# Substitutions in a minibinder against a Nocardiopsis DUF5753 protein

A tryptophan sits on a strand of the target, a DUF5753 domain-containing protein from Nocardiopsis, in a site where greasy side chains mix with arginines and acids. The starting point was an 82-residue minibinder. Every structure and binding verdict here came from computation, and none was measured.

Target sequence: MYLQTEAYSRAVIRYGAPWLSANELAERAQHRARRAQQMAKALSPVIWLVVDQSLLMRRYGSAQVQLEQLEYVVDLVEKERVNLLVVPVDEPRHAGNNGPFRVITSADQPEVVYVESAHQGQIITATNDVGRYRMWFAALQGVAWGPDETLRTIRNEMKRINGD

Starting binder: SEDRAEKLKDKFEKKFEEYRADDGKFPSEDPPGSLAAALGDDFLPPWPDAVKEFLDDDDDDDDDDDDALENITVKIYIPAPQ

Predicted starting complex, target first:
Amino acid sequence: MYLQTEAYSRAVIRYGAPWLSANELAERAQHRARRAQQMAKALSPVIWLVVDQSLLMRRYGSAQVQLEQLEYVVDLVEKERVNLLVVPVDEPRHAGNNGPFRVITSADQPEVVYVESAHQGQIITATNDVGRYRMWFAALQGVAWGPDETLRTIRNEMKRINGD
Amino acid sequence: SEDRAEKLKDKFEKKFEEYRADDGKFPSEDPPGSLAAALGDDFLPPWPDAVKEFLDDDDDDDDDDDDALENITVKIYIPAPQ
Repeated sequence: MYLQTEAYSRAVIRYGAPWLSANELAERAQHRARRAQQMAKALSPVIWLVVDQSLLMRRYGSAQVQLEQLEYVVDLVEKERVNLLVVPVDEPRHAGNNGPFRVITSADQPEVVYVESAHQGQIITATNDVGRYRMWFAALQGVAWGPDETLRTIRNEMKRINGD
Repeated sequence: SEDRAEKLKDKFEKKFEEYRADDGKFPSEDPPGSLAAALGDDFLPPWPDAVKEFLDDDDDDDDDDDDALENITVKIYIPAPQ
């Protein structure tokens, strides 16, 4: 899923992969931007995204790049393309201790889980393991702020960037 | 079944390699545990194509393919860095 502006993608890729040439960087950022446009217009998949609150504060690129990225996310949420929830930084009931994951459900197909690390992603298919990740996501969703408070938190970060 | 899930996994892994810019080292360019990773997730773009190829290889009813592609839900959790 690409929900990044091209400017944000360029900043993240330059910082995260400093060995890339300028041409390689441009090609990867343009590729992400093309896929982001496709995903923004698509009716599928249905996307539920839960993030920890502290992730909103990390900047890539200039303050303006970060501000425009947060504005883009808010627009996608308001259009109902993405369902975004934020877990409060001080929430003690946190089921996310095993790192980031994705649960993918398709009609009439087996549910699978994708776990990403810095080196390689792993697809998990064992029914018991998939069931655990499903339960962990439900628990995280249950302690996250609701949609309105989530947007209010994001807009507060945007004010901090813009009105400092 | 787990057997079908393994076949779908194989299709996804193949598509995942095709979709990523390959510098020969890492499947993801976004820092793990970052908002960038949540917003730059490379996983979803190859997924519809992987499902489509899995269904095309299956001898079963092709009429159901559109429903499978239209009814994908992805639940994504990205934590703060540990």

In the starting model, the binder's strand, T73 to I78, ran between two target strands, pairing with V46 to D52 on one side and F101 to T105 on the other. Its helices and loops covered the surrounding surface. Substitutions always refer to the binder, and each variant was built on and compared with the incumbent, the best design up to then.

## L8F/Y19V/P31N

The interaction made by this variant was predicted to lose strength against the incumbent. Binder L8 had grazed target P110, Y19 had rested against target R35, and P31 against target Y60. The variant could not be placed reliably, so its new contacts and the substitution responsible were unknown.

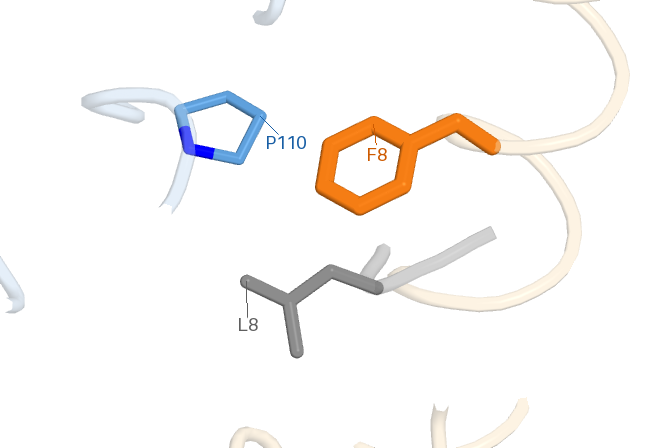
L8F beside target P110, with the variant overlaid on the earlier pose, the old side chain gray, the new one orange and target residues blue. Throughout, dashed lines are the polar contacts of just the one model drawn; the text goes by what most predictions agree on, which may be fewer bonds.

## E29D/D42F/Y77V

When these went into the binder, predicted affinity fell, and no trustworthy pose emerged. Binder E29 had formed salt bridges with target R28 and R32, and D42 had hydrogen-bonded to target Y2. Binder Y77 had nestled among target V50, G96, F101, F137 and L140 while hydrogen-bonding to D52 and H94. Valine has neither that reach nor a hydroxyl, making Y77V a plausible but unproven suspect.

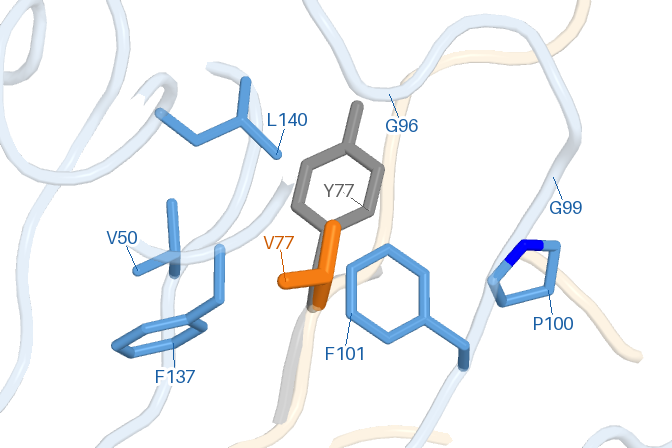
Y77V with target V50, F101, F137 and L140.

## A38R/E70A/I72E

Modelled engagement of the target waned. Binder A38 had lightly touched target M1, L49 and V51, E70 had brushed S44, and I72 had leaned on target P45 while pairing backbones with V46. Charges may have suited those nonpolar spots poorly, but the pose was too uncertain to tell.

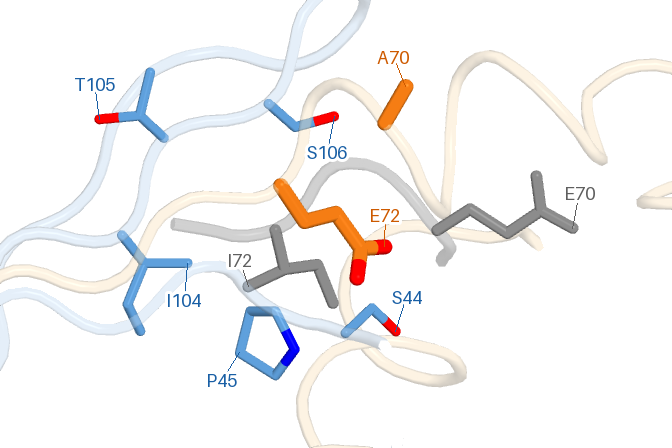
I72E and E70A near target S44, P45 and I104.

## F26Y/E29K/D30Y

This combination was predicted to be unfavorable, again without a dependable pose. Binder F26 had made no lasting contact, but E29 and D30 had both paired with target R32. Removing both acids and adding a lysine may have turned attraction into repulsion.

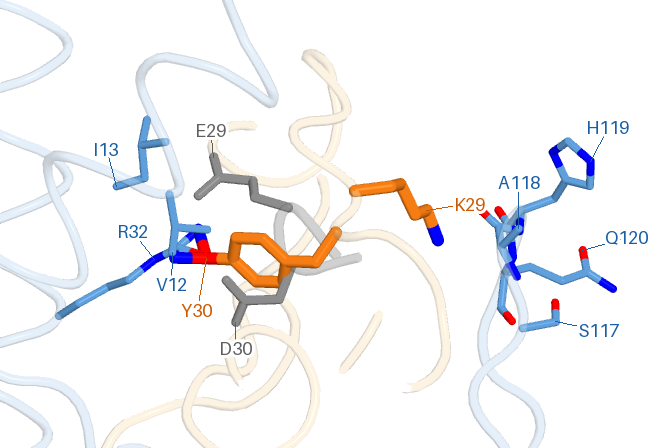
E29K and D30Y with target V12, I13, R32 and H119.

## W47Y

The modelled interaction gained a great deal of strength, and W47Y became the incumbent. The tryptophan had lain against target I104 and V112. Tyrosine kept I104, gave up V112 and hydrogen-bonded to target S106, while binder L8 and F12 picked up V112 and I104 respectively. The smaller ring probably let the first helix settle in, with the hydroxyl suiting the patch's polar edge.

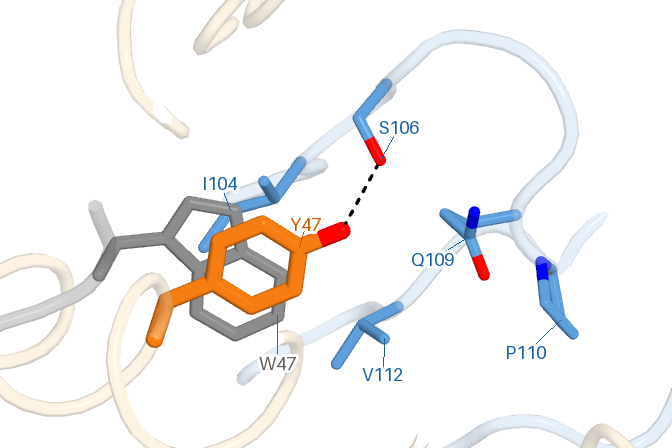
W47Y among target I104, S106 and V112.

## P27A

With P27A in the binder, predicted affinity fell sharply. The proline had only skimmed target A118, and alanine only skimmed E116, which explained little. Elsewhere, binder R4 and D42 lost hydrogen bonds to target D108 and Y2, and F43 left target I104. Proline's rigidity may have been holding the loop in shape.

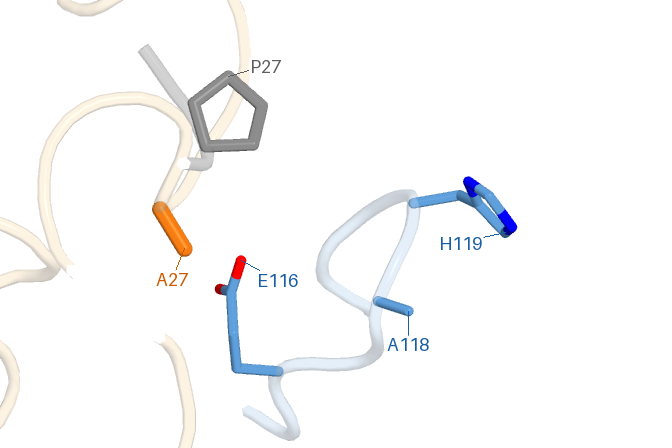
P27A near target E116, A118 and H119.

## F43Y

Computed engagement waned severely. Both rings sat against target R102, I104 and Y114, and binder D23 even gained a salt bridge with target R35, so the contacts did not account for the drop. The added hydroxyl found no hydrogen-bond partner on the target and may have been costly to bury.

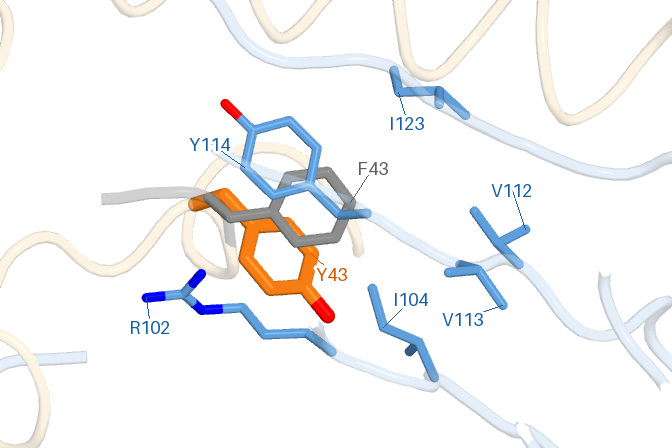
F43Y with target R102, I104 and Y114.

## Y19P/S34P/A37V

The prediction for these was strongly unfavorable, with no credible pose. Binder Y19 had hydrogen-bonded to target R35, S34 had grazed L55 and Y60, and A37 had grazed R102. Proline in the first helix could have disrupted the fold, though the other substitutions could not be cleared.

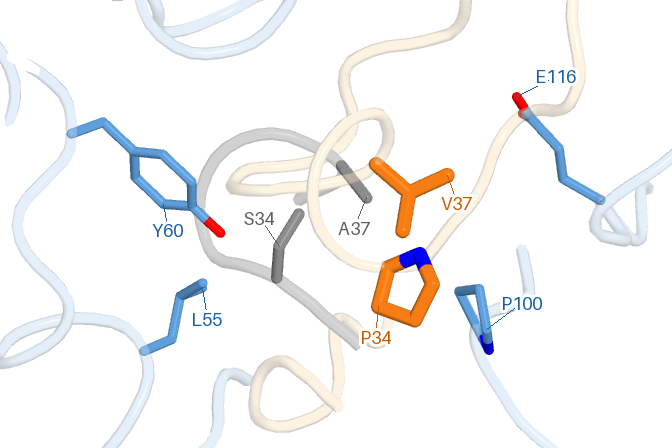
A37V and S34P near target L55, Y60 and P100.

## E29Q/P45E/I72L

The interaction was predicted to gain strength, and this variant took over as incumbent. Binder position 29 traded its salt bridges with target R28 and R32 for a hydrogen bond to E116, a better partner for an amide than for another acid. Binder P45 had only brushed target M1 and R35, whereas glutamate hydrogen-bonded to the M1 backbone and formed a salt bridge with R35. Binder L72 kept the contacts with target P45 and V46 and also reached I104 and S106.

Any of these could have helped. The gain came despite binder Y47 losing its hydrogen bond to target S106.

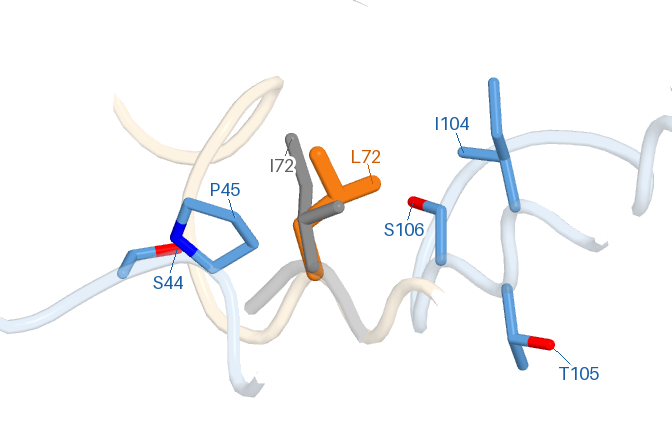
I72L with target P45, I104 and S106.

## V51A/D60G/I76T

Adding these made predicted affinity fall steeply. Shortening binder V51 loosened its contact with target Q109, and position 60 stayed clear of the target either way. Binder T76 preserved the strand pairing and contacts with target L49 and R102 but lost M1. Binder F12 also came away from target I104 and V112. This variant alone could not apportion the loss.

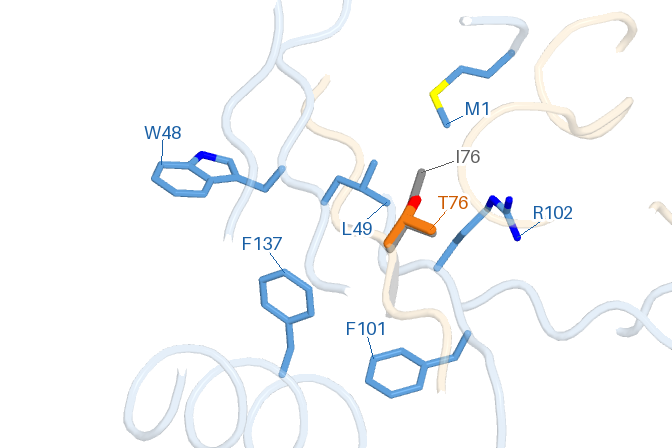
I76T with target M1, W48, L49 and R102.

## F43V

Modelled engagement persisted essentially unchanged, and the incumbent stayed. Valine kept target R102 and Y114 but lost I104, while binder A38 gained target L49. Set beside F43Y, this suggested that a nonpolar side chain mattered more here than an aromatic ring.

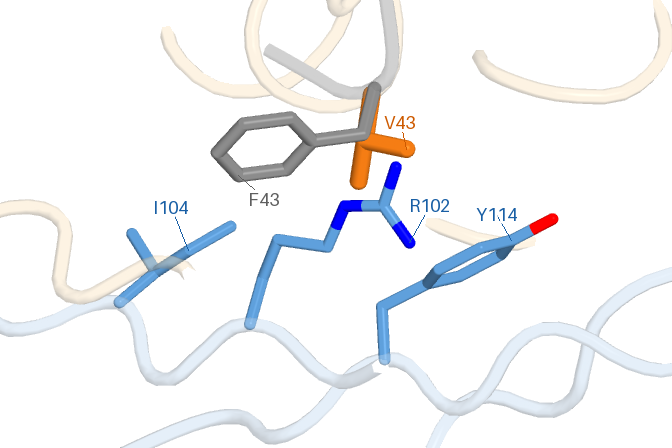
F43V against target R102, I104 and Y114.

## I76T

Alone, I76T was predicted to be highly unfavorable, so it was sufficient for a loss like that of V51A/D60G/I76T. Backbone bonds to target W48 and V50 again survived and the M1 contact again vanished, while binder L8 and F12 lost contacts around target P110, V112 and I104. Threonine suits a strand, but it was probably too small and polar beside target L49.

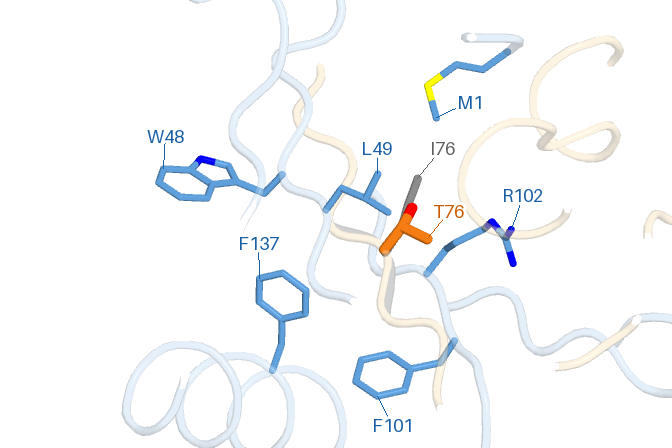
I76T beside target M1, L49 and R102.

## L44I/P48L/D67A

The computed interaction lost strength. Binder L44 had touched target I104, whereas isoleucine touched M1 instead, and binder V74 lost target I47. Positions 48 and 67 had no persistent contact before or after. Altered branching at 44 may have mattered, but so might indirect effects on the fold.

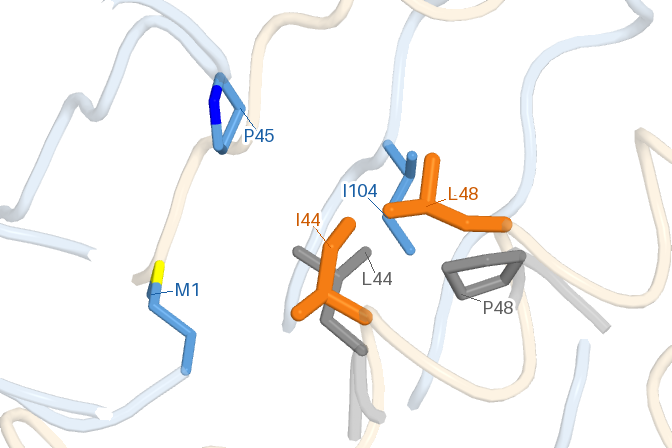
L44I and P48L near target M1, P45 and I104.

## K9R/P31V/V74I

With these in place, predicted affinity dropped greatly and the pose became unreliable. Binder K9 had lain along target I123, P31 against Y15 and Y60, and V74 among target P45, I47 and I104. Crowding at the strand or a looser loop were both possible explanations.

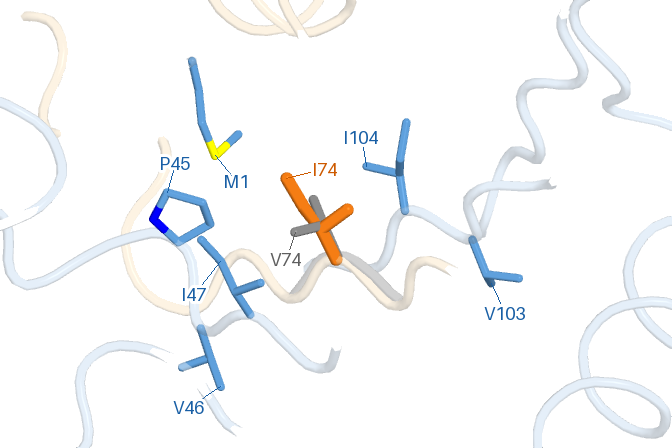
V74I among target P45, I47 and I104.

## R4F/S34L/E45Q

Predicted engagement waned drastically, leaving no pose solid enough to read. Binder R4 had hydrogen-bonded to target Q109, S34 had touched Y60, and E45 had bound the M1 backbone and R35. Phenylalanine cannot make that hydrogen bond, nor glutamine a salt bridge, but neither effect was isolated.

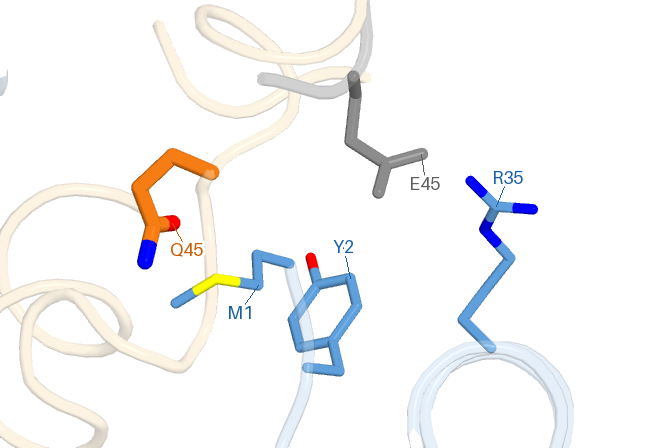
E45Q near target M1, Y2 and R35, with the variant overlaid on the earlier pose.

## F26Y/S28M/A80R

These had no clear predicted effect and were not kept. Binder position 26, previously without a stable contact, made a backbone hydrogen bond to target R28. Binder S28 had skimmed target Y2 and R32, while methionine spread over V12, I13, G16 and A17. Binder R80 contacted target D52 as alanine had, without forming a salt bridge. The added contacts brought no evident benefit.

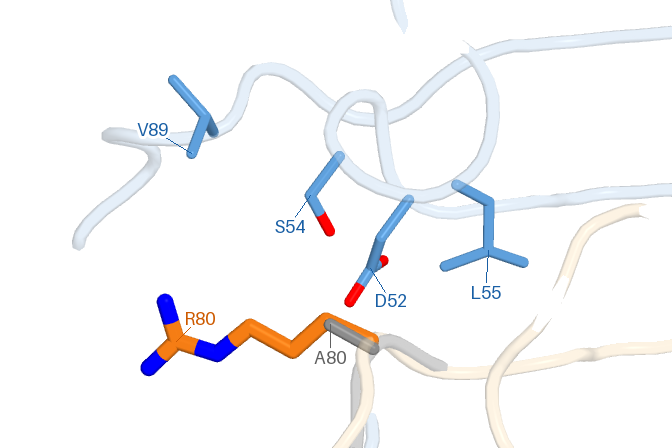
A80R with target D52, S54 and L55.

## G40D

The modelled interaction lost much of its strength. Glycine had lightly touched target M1, Y2 and Q4, while aspartate pressed against Y2 and gained a salt bridge with R32. Binder L69 lost a backbone hydrogen bond to target S44. These contacts hardly explained so large a drop; perhaps the loop needed a backbone shape that glycine adopts most easily.

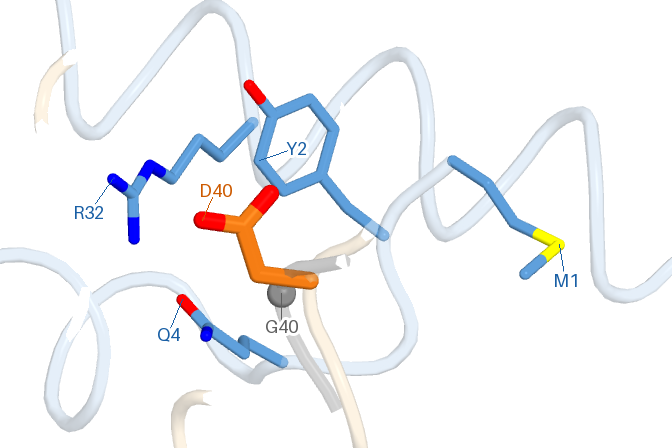
G40D near target M1, Y2, Q4 and R32.

## F16L/D23Y/F43V

When these went in, predicted affinity rose, and the variant became the incumbent. Binder L16 kept phenylalanine's contact with target Y114 and added I123. Position 23 went from no regular contact to grazing target H31 and R35, and V43 retained target R102, I104 and Y114. Binder F26 gained target E116 and H119, although binder K25 came close to the like-charged target R32.

Since F43V alone was neutral, the gain probably involved the other substitutions or their combination with it. Binder I76 lost target M1 here too, so that lost contact alone was unlikely to explain I76T.

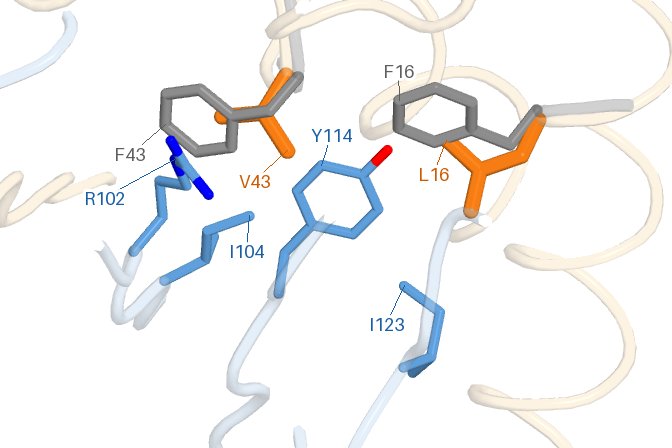
F43V and F16L with target R102, I104, Y114 and I123.

## What the target wants

That last variant was the best overall, carrying F16L/D23Y/E29Q/F43V/P45E/W47Y/I72L. It had a confidently modelled interface and was predicted to bind far better than the start.

Final binder: SEDRAEKLKDKFEKKLEEYRADYGKFPSQDPPGSLAAALGDDVLEPYPDAVKEFLDDDDDDDDDDDDALENLTVKIYIPAPQ

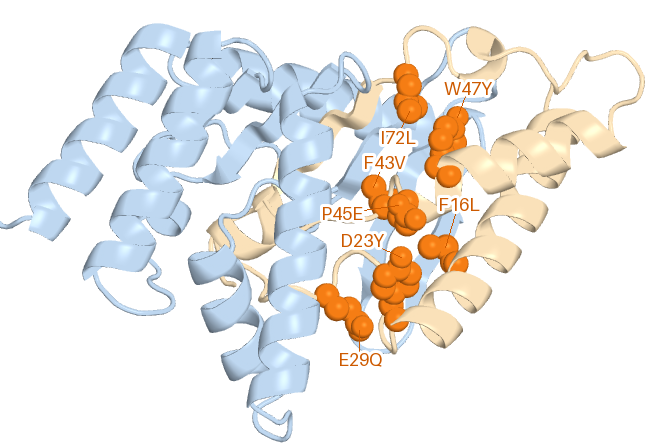
The whole final complex, with the target pale blue, the binder pale orange and side chains that differ from the start as orange spheres.

The predictions favored a binder strand paired with target strands on both sides, with isoleucine at 76 beside target L49 and R102. Binder Y77 filled the pocket around target F101 and F137 and bonded to D52 and H94, though it was never changed alone.

Over target I104, V112, Y114 and I123, they favored nonpolar side chains of moderate size: binder L8, F12, L16, and valine or phenylalanine at 43. Tyrosine at 47, beside target S106, was the clearest single improvement. Binder L72 near target P45, Q29 near E116 and E45 opposite R35 were supported only as a group. Binder acids at 30 and 41 stayed paired with target R32 and R102.

The predictions argued against tyrosine at binder position 43 and threonine at 76, and for keeping P27 and G40, which probably shaped the loop. An extra salt bridge or more contact was no guarantee of better predicted binding.